A cysteine ringed by hydrophobic and charged side chains marked the binding site on the target, a pentatricopeptide repeat-containing protein from Liliopsida. The binder was a 72-residue miniprotein.

Target sequence: MGRRWVAVGLVGEGRRVWEGMGRRGVKKGVEHYTCMVDLLGRRGHVEEAEALIVEGMVMEEGVEPDEAMWAALLGACRVHGRVDVAERVAQRIYG

Starting binder: PKVKKFKTEKDGLNFEISKFDEGDNLGAFAFVRFKGEPQPIEPQIPKDEIEGLSDDEIVKEIAEFVIEELEN

Co-folded model of the target and the binder:
Amino acid sequence: MGRRWVAVGLVGEGRRVWEGMGRRGVKKGVEHYTCMVDLLGRRGHVEEAEALIVEGMVMEEGVEPDEAMWAALLGACRVHGRVDVAERVAQRIYG
Amino acid sequence: PKVKKFKTEKDGLNFEISKFDEGDNLGAFAFVRFKGEPQPIEPQIPKDEIEGLSDDEIVKEIAEFVIEELEN
């Protein structure tokens, strides 16, 4: 007899899961931010990924992003031709 | 209050799983990287199917279920 389990979630975005974590008080760690930045970056949502790092990780959680996290965001900006976002992010990191 | 996080490995994949009460169901958030892509997913599990299982047993069943879903 098979399980009566269901999977709820959006393939490729994960926003529903992310928002559900907030509603249920699940603490978000570096691994969750890395996952979401990767997903958002692949889809070209680089401004949203930037906001997750700045507003969520740095400001809300007080967690310093590592170089790999920033490199992932900059890489996504390059792939999607978002020089405007890339320059802003670089100023934040190196300015 | 923070929801407890569990880490487990199944078939060479590393899972981070949180579970929470959803009334007649147990809800969970599962994070895994499958074929290089992150896969956040929310299993919803009827509580009668997990009666008597420990947290560790439940988490392992969740990981197995997620792999089955990703392999479809």

The binder laid its sheet across the target's helices, with Phe29, Phe31, Pro38 and Pro40 covering a patch formed by target Val17, Met21, Cys35 and Leu39. Salt bridges to target Arg24, Glu31 and Asp38 lined the rim, while the binder's fourth strand and helix held the target's N-terminal segment. All structures here were computed, and each mutation's effect was judged from a model's assessment of the interface rather than measured.

The first variant, Pro40→Ala in the binder's fourth strand, made predicted binding much stronger. Proline had touched target Gly14, Val17, Cys35 and Leu39, whereas alanine reached only Val17, and binder Pro38 gained a contact with target Arg42. Since the position itself lost contacts, the benefit may have come from a more relaxed strand or an easier fit of the sheet. This variant became the parent sequence.

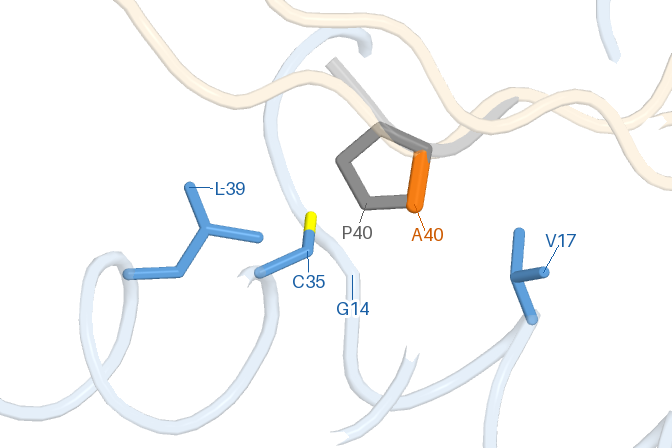
Pro40→Ala beside target Gly14, Val17, Cys35 and Leu39, with the old side chain gray, the new one orange and target residues blue. Only one of the repeated predictions is pictured each time, with dashes for its possible hydrogen bonds; some don't hold up in repeat predictions, and the text doesn't count them.

With Phe29→Trp in the third strand and Pro38→Ile and Glu42→Asp in the fourth, predicted affinity fell sharply. The model could no longer place the binder reliably. Tryptophan may have been too large for the space among target Val17, Gly20 and Met21, and aspartate too short to keep the salt bridge to target Arg16, but the three effects could not be separated.

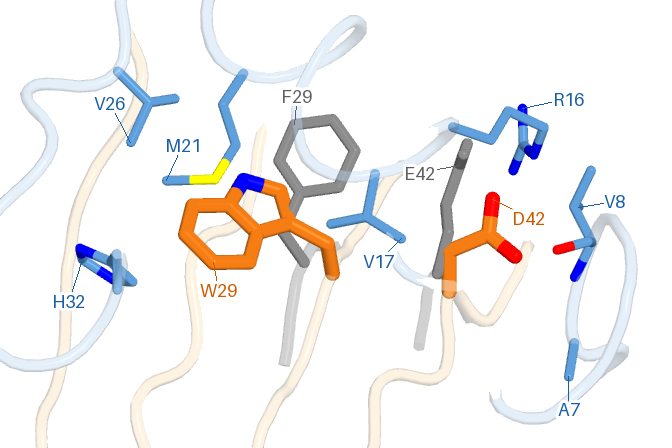
Glu42→Asp and Phe29→Trp, with target Val8, Arg16, Val17, Met21 and Val26.

Pro38→Ser alone gave much weaker predicted binding. The proline had rested against target Cys35, Asp38, Leu39 and Arg42, and with serine no convincing complex formed. A small hydroxyl side chain probably replaced neither the ring's nonpolar surface nor its restraint on the backbone.

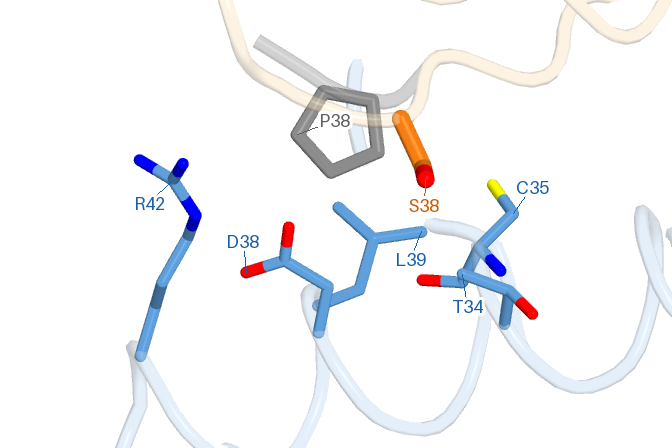
Pro38→Ser near target Cys35, Asp38, Leu39 and Arg42.

After Arg33→Tyr in the third strand, predicted affinity fell steeply. The arginine had formed a salt bridge with target Asp38, despite lying close to the like charge of target Arg42. Tyrosine left the binder's position uncertain, suggesting that the bridge outweighed the repulsion or that an aromatic ring fitted poorly here.

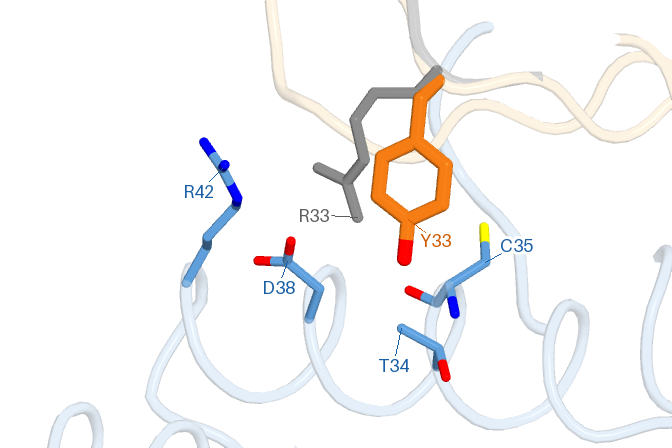
Arg33→Tyr with target Thr34, Cys35, Asp38 and Arg42.

The next variant combined Phe29→Tyr, Pro43→Lys in the fourth strand and Glu49→Leu in the following loop, and predicted binding was stronger. Tyr29 kept the ring against target Val17, Gly20, Met21 and Arg24, lost Val26, and added a hydrogen bond to Arg24. Pro43 had only grazed the target, while Glu49 had engaged target Arg3, Arg4 and Trp5; neither replacement found a steady partner. The backbone hydrogen bonds to target Val6 and Val8 also disappeared, so that grip on the N-terminal segment seemed dispensable. The tyrosine hydroxyl was a plausible contributor, though not an isolated one, and all three mutations entered the parent sequence.

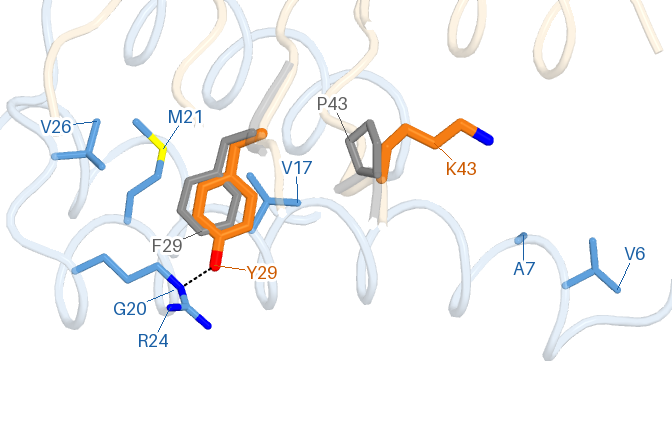
Phe29→Tyr and Pro43→Lys, with target Val6, Ala7, Val17, Gly20, Met21 and Arg24.

Glu16→Lys in the second strand, together with Arg33→Asn and Pro38→Val, made predicted binding far weaker. The binder shifted, with Lys16 lying against target Glu31 and Cys35. Asn33 gave up the bridge to target Asp38, and target Arg42 lost both its packing against binder position 38 and its bridge to binder Glu37. Loosening this edge probably cost more than a lysine near target Glu31 could repay.

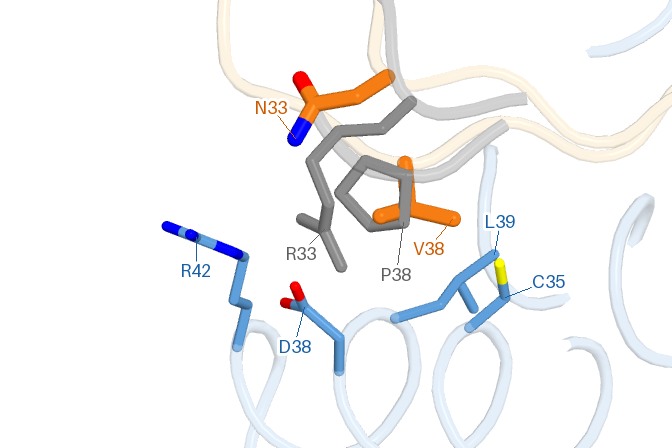
Pro38→Val and Arg33→Asn opposite target Cys35, Asp38, Leu39 and Arg42.

When Val3→Leu in the N-terminal loop, Ser18→Leu in the second strand and Pro38→Gly were combined, predicted affinity fell a long way. Val3 had touched target His32 and Ser18 target Val26, but the new contacts could not be read with confidence. Exchanging rigid proline for flexible glycine was a likely cause, although either leucine might also have crowded the interface.

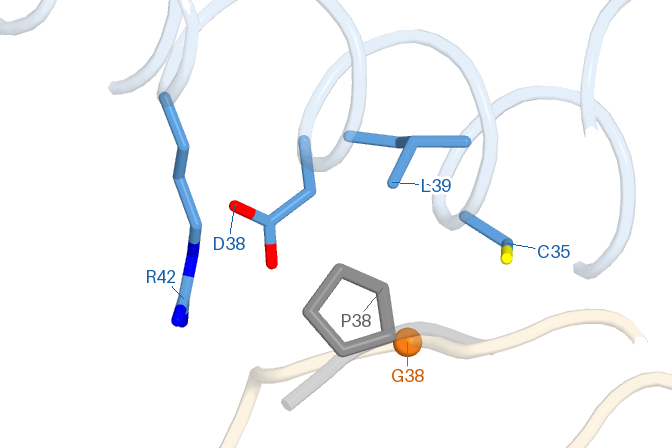
Pro38→Gly with target Cys35, Asp38, Leu39 and Arg42.

A variant carrying Glu22→Gln in the second strand, Pro38→Phe and Ala40→Asn showed much weaker predicted binding. No dependable arrangement of the chains emerged. The mutations neutralized a partner of target Arg24, put a bulky ring in place of the compact proline, and brought a polar amide to the position facing target Val17. Any of these could have hurt.

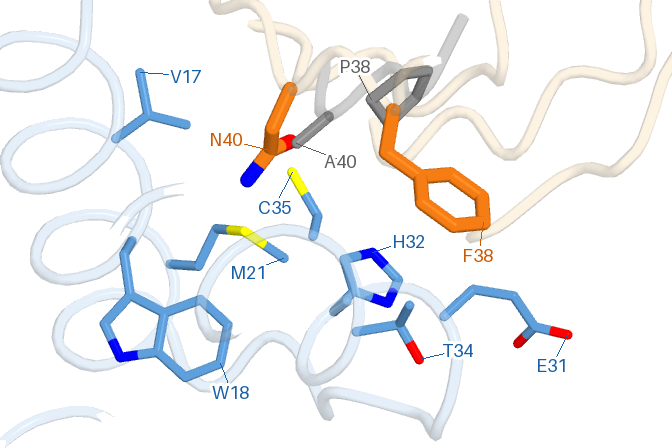
Pro38→Phe and Ala40→Asn, with target Val17, Trp18, Met21, His32 and Cys35.

Pro38→Asn was tried by itself, and predicted affinity fell heavily. As with serine, the packing around target Leu39 and Arg42 gave way to an ill-defined complex. These single substitutions both suggested that the site preferred proline's shape and rigidity to a small polar residue.

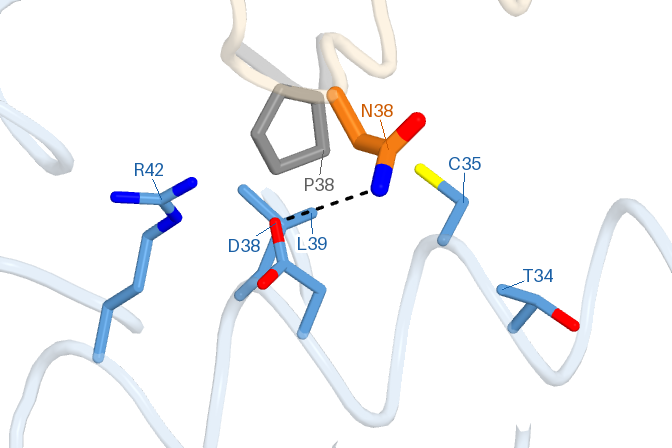
Pro38→Asn beside target Thr34, Cys35, Asp38, Leu39 and Arg42.

Next door in the fourth strand, Glu37→Asp left predicted binding far weaker. Glutamate had bridged to target Arg42, and the aspartate variant could not be docked with any certainty. Because the charge was preserved and only a methylene removed, reach may have mattered, as may aspartate's lower preference for strands.

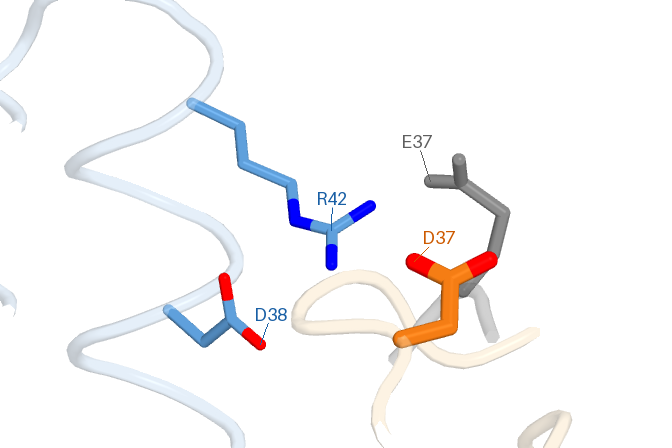
Glu37→Asp with target Asp38 and Arg42.

The charge reversal Glu22→Lys brought a large fall in predicted affinity. Glu22 had paired with target Arg24, and lysine presumably turned that attraction into repulsion, although the resulting model was too uncertain to show it.

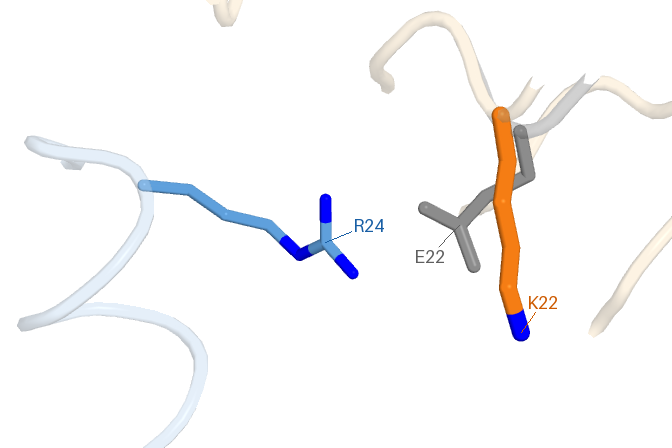
Glu22→Lys and target Arg24.

For Phe20→Tyr, in the second strand, predicted binding was much weaker. Both rings lay against target Arg24, but the binder moved. Its Pro1 and Ser18 left target Val26, its Val3 slid from target His32 to Val26, and its Tyr29 gained a hydrogen bond to the backbone of target Gly20. Accommodating the hydroxyl may have displaced the sheet, but the contacts did not explain so large a loss.

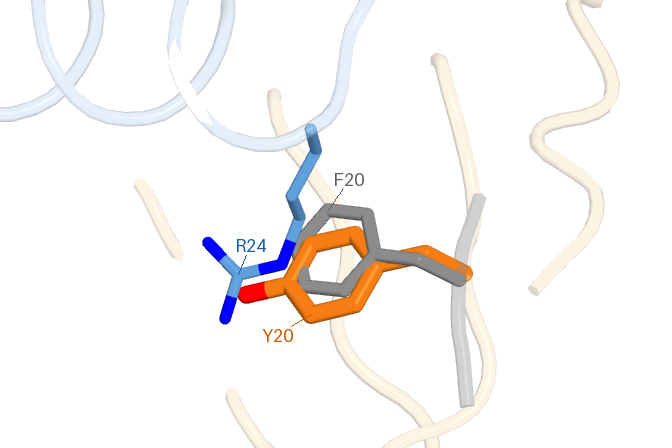
Phe20→Tyr next to target Arg24.

Glu16→Val, combined with the reversions Tyr29→Phe and Ala40→Pro, left predicted affinity essentially unchanged. Valine removed a negative charge beside target Glu31 and touched both Glu31 and His32. Phe29 lost the hydrogen bond to target Arg24 but regained Val26, and Pro40 recovered target Gly14 and Leu39. Given alanine's earlier advantage, a gain at position 16 may have offset the reversions, or proline may have mattered less in this background. The parent sequence was retained.

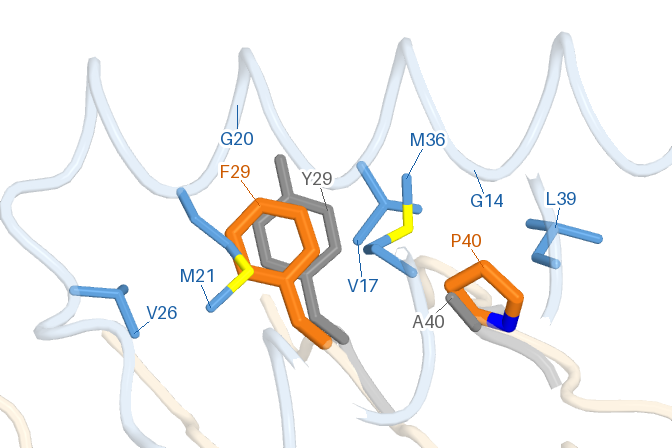
Tyr29→Phe and Ala40→Pro, with target Gly14, Val17, Gly20, Met21, Val26 and Leu39.

Phe20→Val, Ala40→Glu and Glu42→Ser together made predicted affinity fall sharply. The variant had no trustworthy binding geometry. It lacked the ring that had covered target Arg24 and the carboxylate that had paired with target Arg16, and it introduced a charge facing target Val17. Each was a plausible liability.

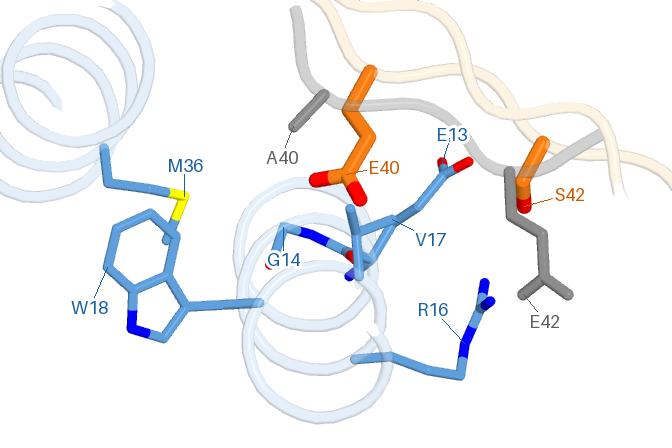
Ala40→Glu and Glu42→Ser near target Glu13, Gly14, Arg16 and Val17.

With Pro1→Met and Val3→Ala at the binder's N terminus, plus Glu42→Ser, predicted binding was far weaker. In the parent sequence, Pro1 had met target Gly25 and Val26, and Val3 target His32; where their replacements sat was unresolved. Removing the partner of target Arg16 was common to this variant and the previous one, but the accompanying mutations prevented blaming it alone.

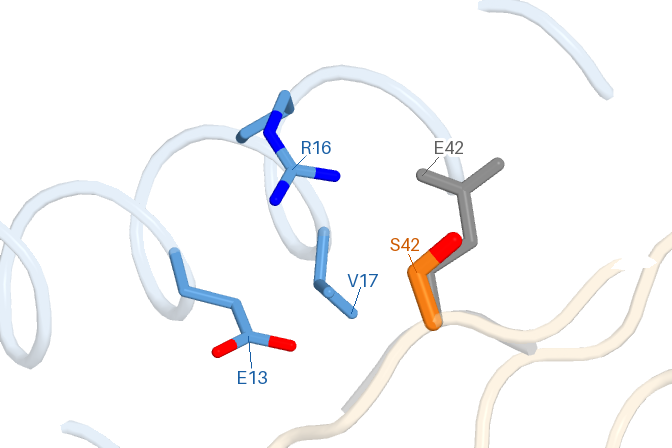
Glu42→Ser with target Glu13, Arg16 and Val17.

Asp21→Trp, Tyr29→Leu and Ile41→Lys, in the second, third and fourth strands, produced a steep fall in predicted affinity. Asp21 had only brushed target Arg24, and Ile41 target Glu13 and Val17, whereas Tyr29 had been extensively engaged. Losing its ring and hydroxyl was the simplest explanation, though the model offered no reliable complex to check.

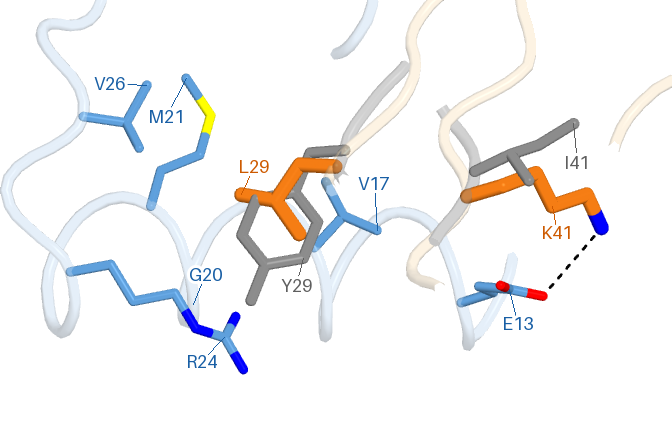
Tyr29→Leu and Ile41→Lys, with target Glu13, Val17, Gly20, Met21 and Arg24.

With Glu16→Leu alone, predicted affinity rose. Glutamate had held its charge close to target Glu31, while leucine packed against both Glu31 and His32, probably trading repulsion for nonpolar contact. Nearby, binder Tyr29 gained target Val26 and a hydrogen bond to the backbone of target Gly20, and binder Phe31 reached target Trp18, although Pro38 lost touch with target Cys35. The mutation was kept.

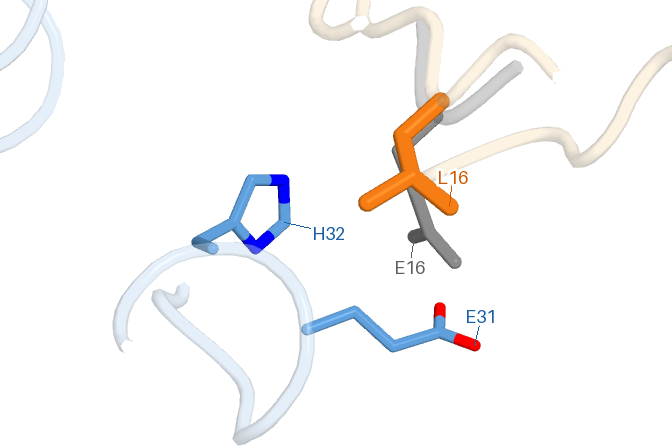
Glu16→Leu against target Glu31 and His32.

That variant was the best overall, with much stronger predicted binding than the starting design. It carried Glu16→Leu, Phe29→Tyr, Pro40→Ala, Pro43→Lys and Glu49→Leu.

Final binder: PKVKKFKTEKDGLNFLISKFDEGDNLGAYAFVRFKGEPQAIEKQIPKDLIEGLSDDEIVKEIAEFVIEELEN

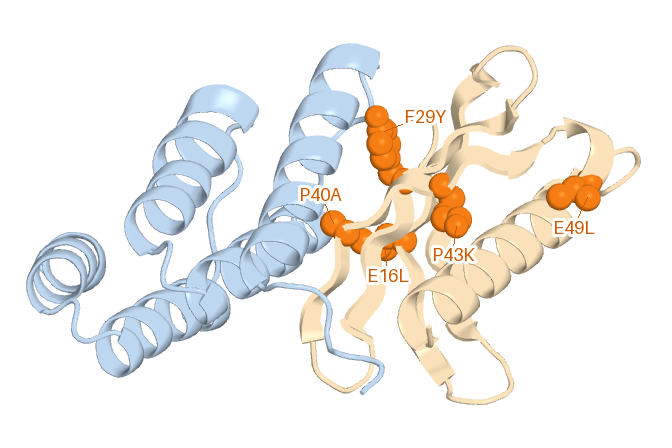
The whole final complex, with the target pale blue, the binder pale orange and side chains that differ from the start as orange spheres.

The predictions favored a sheet with an aromatic center. Binder Tyr29 lay over target Val17, Gly20 and Met21 and hydrogen-bonded to Arg24, while binder Phe31, which was never varied, covered the neighboring surface including target Trp18, Cys35 and Met36. Around them, the preferred binder residues were a nonpolar leucine at 16, phenylalanine rather than tyrosine at 20, proline at 38 and a small alanine at 40.

At the rim, the models favored complementary charges: binder Glu22 for target Arg24, binder Arg33 for target Asp38, and binder Glu37, with its full length, for target Arg42. Backbone pairing with the target's N-terminal segment appeared optional. The predictions argued against placing like charges beside target Glu31 or Arg24, against shortening or removing those rim side chains, and most consistently against replacing binder Pro38, since every variant that did so had much weaker predicted binding.